Engineer: The target is a HIT domain-containing protein from Nocardioides: MSATSDDCIFCTIVAGEIPADVIGRSEHAIAFKDLNPQAPFHALVVPLDHHENVAASAAADPAVIGHLVALADTVARESGNPDYRLVANTGAAVGQSVFHTHFHVLGGSSRMSESLI

The starting antibody Fv, numbered sequentially along each chain, is: VH: EVQLVESGGGLVQPGGSLRLSCAASGFTFSNALIHWVRQAPGKGLEWVASILVIGSGTSYADSVKGRFTISADTSKNTAYLQMNSLRAEDTAVYYCARKEIIDTGGRLKLDHRQYWGQGTLVTVSS VL: DIQMTQSPSSLSASVGDRVTITCRASQSKHARVAWYQQKPGKAPKLLIYSATKLASGVPSRFSGSRSGTDFTLTISSLQPEDFATYYCQQYDINNSTFGQGTKVEIK

Analyst: Every structure and effect on binding here comes from computation, not experiment.

Engineer: What does VH K99Y+I101Y with VL Y49F+Y91E do?

Analyst: VH Lys99 forms a salt bridge with target Glu17, which VL Tyr91 also touches. VH Ile101 rests on target Ile9, and VL Tyr49 grazes target Asp6. Predicted affinity is far lower, with no reliable pose. Removing a positive charge and adding a negative one beside Glu17 may be responsible.

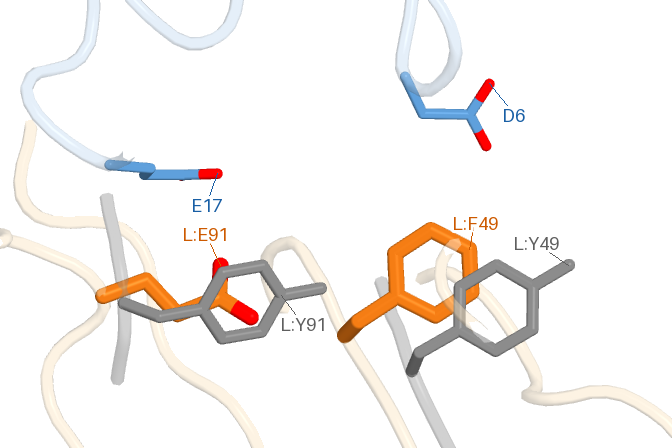
VL Y91E+Y49F near target Asp6 and Glu17, with old side chains gray, new ones orange and target residues blue. Only one of the repeated predictions is pictured each time, with dashes for its possible hydrogen bonds; the text counts only contacts that most of the models share.

Engineer: And VH T58Y+R107M+K109S with VL K53V?

Analyst: VH Arg107, VH Lys109 and VL Lys53 pair with target Glu52, Asp7 and Asp6, respectively, while VH Thr58 brushes target Pro19. This mutant is predicted to bind far worse. Its placement is uncertain, plausibly because those acidic residues lose their positive partners together.

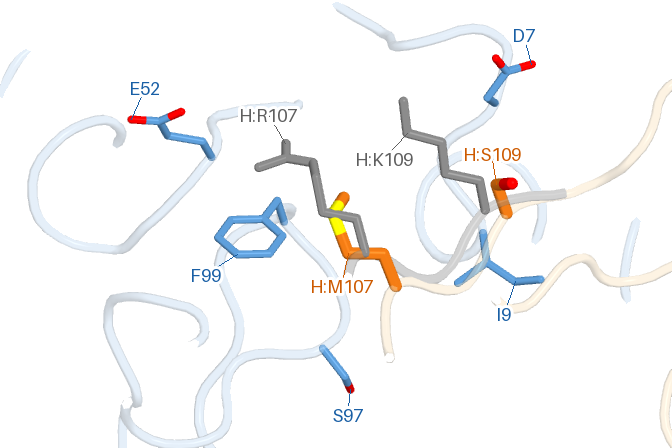
VH R107M+K109S near target Asp7, Glu52 and Phe99.

Engineer: What about VH L108Y with VL Y49I?

Analyst: VH Leu108 lies against target Ser97 and Val98, bonding backbone to backbone with Ser97; VL Tyr49 is peripheral. The pair is expected to reduce affinity sharply, and no dependable structure emerges. Tyrosine may be too bulky at 108, but that substitution isn't isolated.

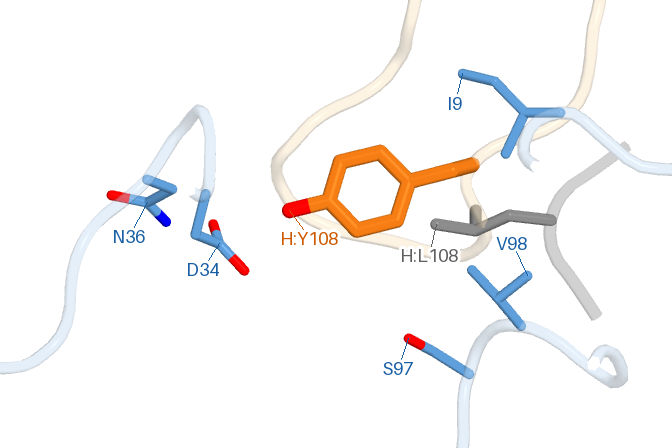
VH L108Y near target Ile9, Ser97 and Val98.

Engineer: How does VH L110R with VL R32Y fare?

Analyst: VH Leu110 contacts target Asp7 and Thr12, with a backbone hydrogen bond to Asp7. VL Arg32 touches target Thr12 and Ala15 and pairs with Glu17. By the model, binding is much less likely. The pose is unresolved; I suspect lost nonpolar packing and charge pairing.

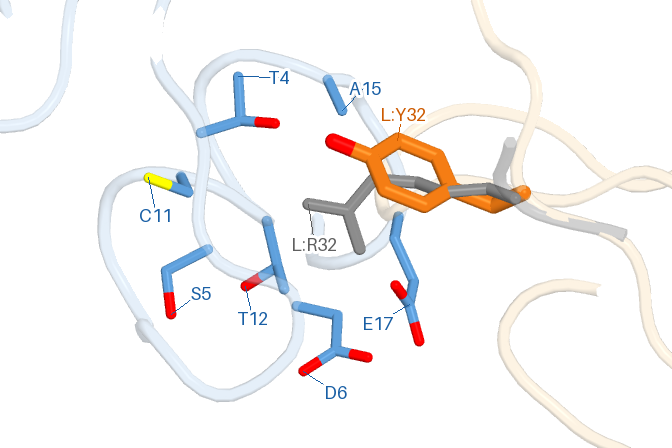
VL R32Y overlaid on the template's pose, near target Thr12, Ala15 and Glu17.

Engineer: And VH G106P+L108H?

Analyst: VH Gly106 skims target Gln96, Ser97 and Phe99, beside VH Leu108's patch. Predicted affinity is much lower, without a trustworthy pose. Proline could distort the loop, or polar histidine could suit target Val98 poorly.

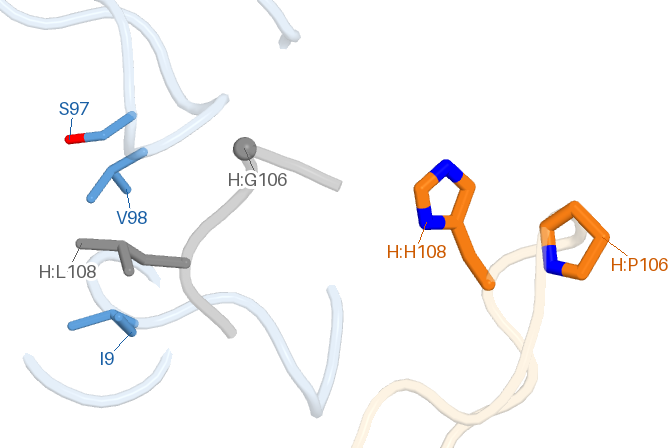
VH G106P+L108H overlaid on the template's pose, near target Ser97 and Val98.

Engineer: What happens with VH G55D+L108A+H112Y and VL S50P?

Analyst: VH His112 and VL Ser50 both hydrogen-bond to target Asp6, VH Leu108 covers target Val98, and VH Gly55 grazes target Leu35. The mutant is predicted to bind far worse and cannot be placed reliably. Lost hydrogen bonds or reduced packing could each contribute.

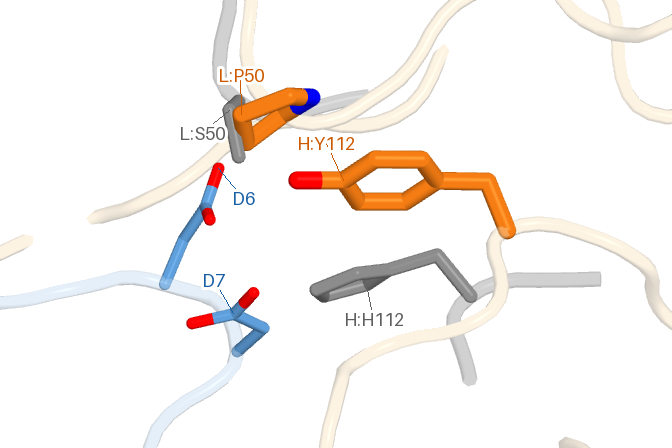
VH H112Y and VL S50P overlaid on the template's pose, near target Asp6 and Asp7.

Engineer: What about VL H30Y+I93G?

Analyst: VL His30 has no consistent contact, and VL Ile93 bonds backbone to backbone with target Ala15. Predicted affinity is higher, so this becomes the template. VL Tyr30 reaches target Thr4, Val14 and Leu48 and hydrogen-bonds to Asp49, while VL Gly93 keeps the backbone bond. VL Arg32 trades its salt bridge for bonds to the target backbone at Ser5 and Asp6, and VL Ser50 loses its hydrogen bond. Tyrosine's new patch probably helps, though glycine may contribute.

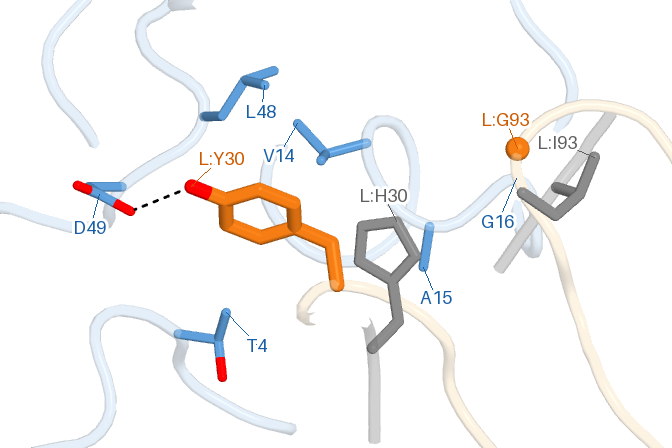
VL H30Y+I93G in superposition, near target Val14, Ala15, Leu48 and Asp49.

Engineer: And VH N31S+E100Q+K109R with VL Y91H?

Analyst: VH Asn31 and Glu100 make no lasting contact; VH Lys109 pairs with target Asp7, and VL Tyr91 touches target Glu17. These substitutions are expected to enhance affinity, and all join the template. VH Arg109 keeps the salt bridge, and VL His91 adds contact with target Ala15. Removing a negative charge might also suit this acidic surface, but the effects can't be separated.

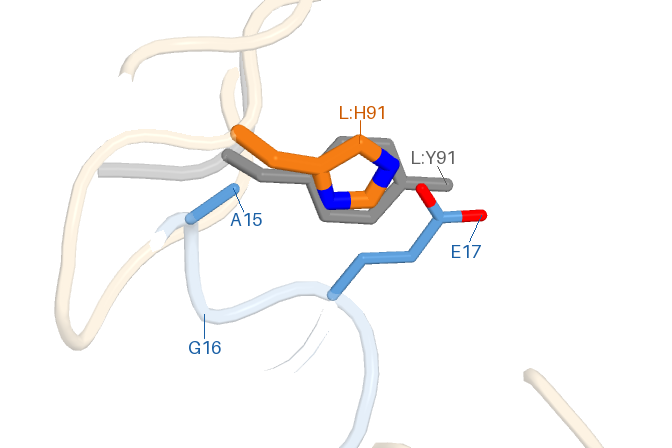
VL Y91H near target Ala15 and Glu17.

Engineer: How about VH S50N with VL Y49K?

Analyst: VH Ser50 rests on target Pro19, and VL Tyr49 hardly reaches target Asp6. Predicted affinity is about the same, so the template stays. VH Asn50 bonds to target Glu17's backbone and VL Lys49 pairs with Asp6, but VL Lys53 loses that pairing and nearby VH packing shifts. Gains and losses seem to cancel.

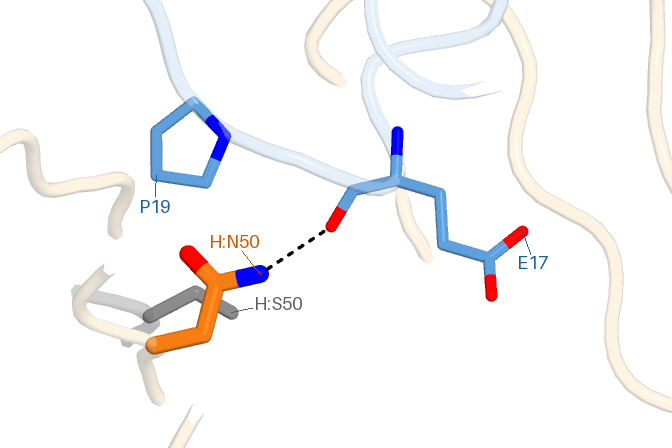
VH S50N near target Glu17 and Pro19.

Engineer: What does VH L33N+R109N with VL Y30L+H91K do?

Analyst: VH Leu33 touches target Glu17 and Ile18. VH Arg109, VL Tyr30 and VL His91 engage target Asp7, Asp49 and Ala15, respectively. By the model, this mutant is far less likely to bind. No clear pose remains, perhaps because packing and polar contacts are disturbed together.

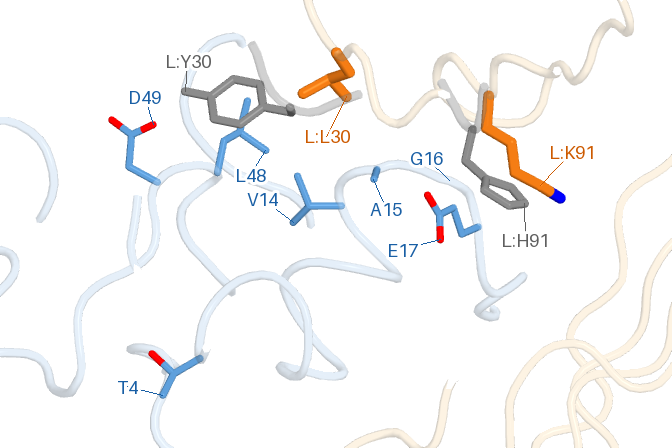
VL Y30L+H91K near target Val14, Glu17 and Asp49.

Engineer: And VH R109M with VL G93E?

Analyst: VH Arg109 has its salt bridge to target Asp7, and VL Gly93 its backbone bond to target Ala15. Predicted binding is essentially unchanged, and the template stays. Both bonds disappear, but VH Met109 still lies against Asp7 and VL Glu93 meets target Arg25. That salt bridge appears dispensable, unless the new contact compensates.

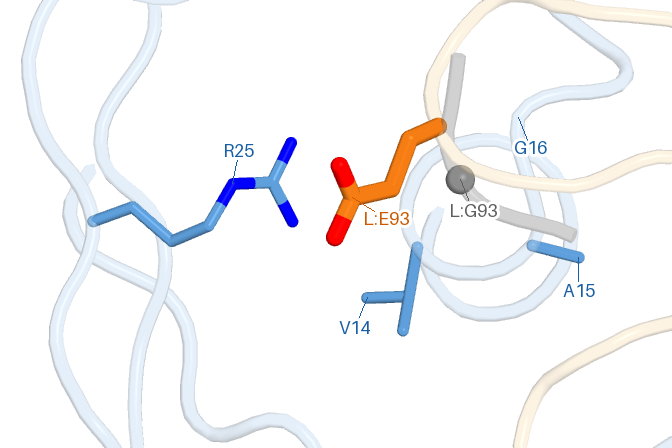
VL G93E near target Ala15 and Arg25.

Engineer: What about VH S50N+R107F+L108A with VL K53R?

Analyst: VH Ser50 touches target Pro19, VH Arg107 target Glu52 and Phe99, VH Leu108 target Ser97 and Val98, and VL Lys53 target Asp6. Predicted affinity is far lower. VL Arg53 retains a salt bridge, but VH Phe107 keeps only Phe99, and VH Ala108 scarcely reaches the target. Bonds from VH Arg109 and Leu110 to target Asp7 also vanish, suggesting that CDR-H3 loosens.

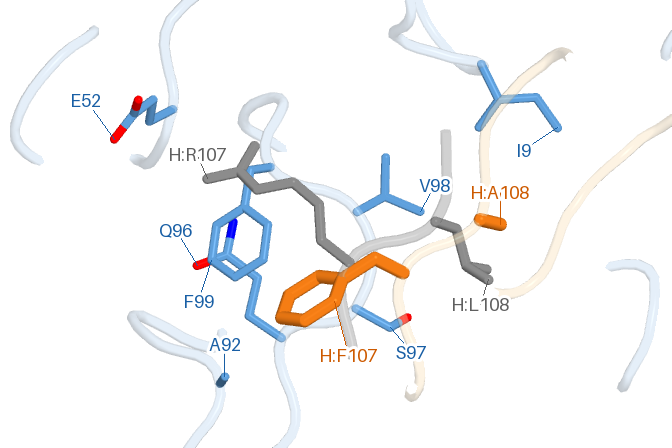
VH R107F+L108A near target Glu52, Ser97, Val98 and Phe99.

Engineer: How does VH R109H with VL Y30F fare?

Analyst: VH Arg109 pairs with target Asp7, and VL Tyr30 hydrogen-bonds to target Asp49. The mutant is predicted to bind much worse. VH His109 still touches Asp7, and VL Phe30 target Val14 and Leu48, but both polar links are gone. Since methionine was tolerated at 109, the missing tyrosine hydroxyl is suspect, although histidine may itself fit poorly.

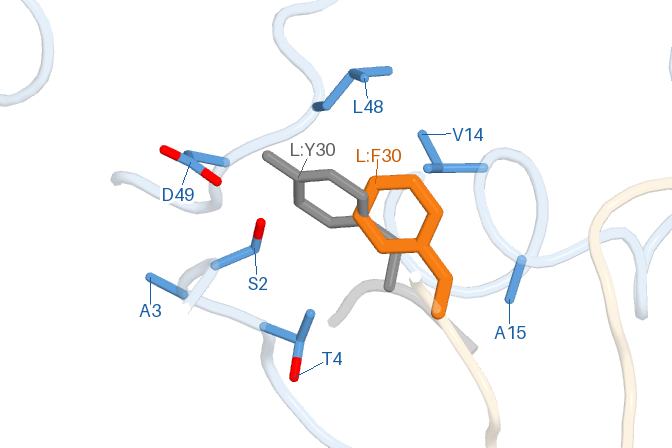
VL Y30F near target Val14, Leu48 and Asp49.

Engineer: And VH I101H with VL G93L?

Analyst: VH Ile101 sits against target Ile9, and VL Gly93 bonds to target Ala15. This is expected to reduce affinity greatly. VH His101 makes no stable contact, leaving Ile9 to VH Ile102, while VL Leu93 swaps its bond for contact with target Arg25. Glutamate made that swap without evident cost, so losing the nonpolar isoleucine seems the likelier cause.

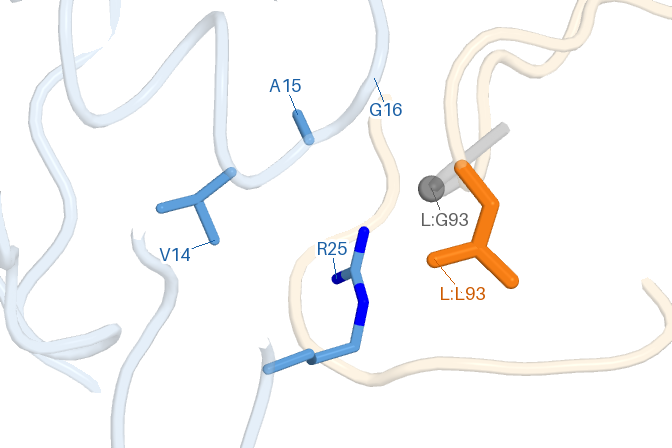
VL G93L near target Ala15 and Arg25.

Engineer: Which design is best overall?

Analyst: The template carrying VH N31S+E100Q+K109R and VL H30Y+Y91H+I93G has a confidently modelled interface and is predicted to bind far better than the start: VH: EVQLVESGGGLVQPGGSLRLSCAASGFTFSSALIHWVRQAPGKGLEWVASILVIGSGTSYADSVKGRFTISADTSKNTAYLQMNSLRAEDTAVYYCARKQIIDTGGRLRLDHRQYWGQGTLVTVSS VL: DIQMTQSPSSLSASVGDRVTITCRASQSKYARVAWYQQKPGKAPKLLIYSATKLASGVPSRFSGSRSGTDFTLTISSLQPEDFATYYCQQHDGNNSTFGQGTKVEIK

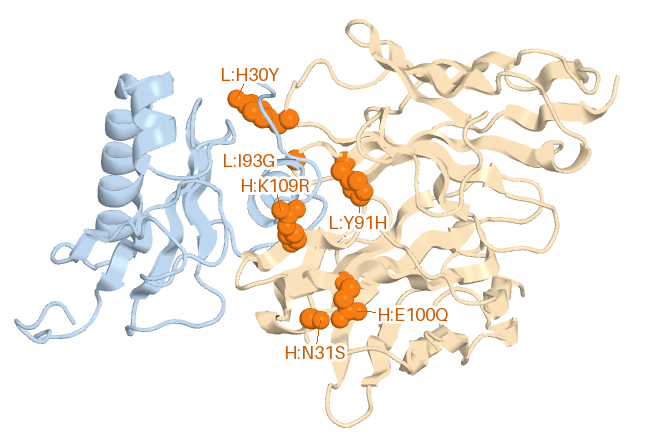
The whole complex, with the target pale blue, the binder pale orange and side chains that differ from the start as orange spheres.

Engineer: What does this target want from a binder?

Analyst: The predictions favor nonpolar side chains at VH 101, 108 and 110, against target Ile9, Val98 and Thr12, with CDR-H3 backbone bonds to target Ser97 and Asp7. They favor positive charges at VH 99, VH 107 and VL 53, facing target Glu17, Glu52 and Asp6, plus VL Arg32 bonding to the target backbone. Tyrosine at VL 30 supplies both a ring for packing and a hydroxyl for target Asp49, while VH 109 accepts long side chains: lysine, arginine or methionine.

The predictions argue against replacing VH Leu108, stripping several positive charges, or placing an acid beside target Glu17. Every mutant combines substitutions, so each preference remains an inference.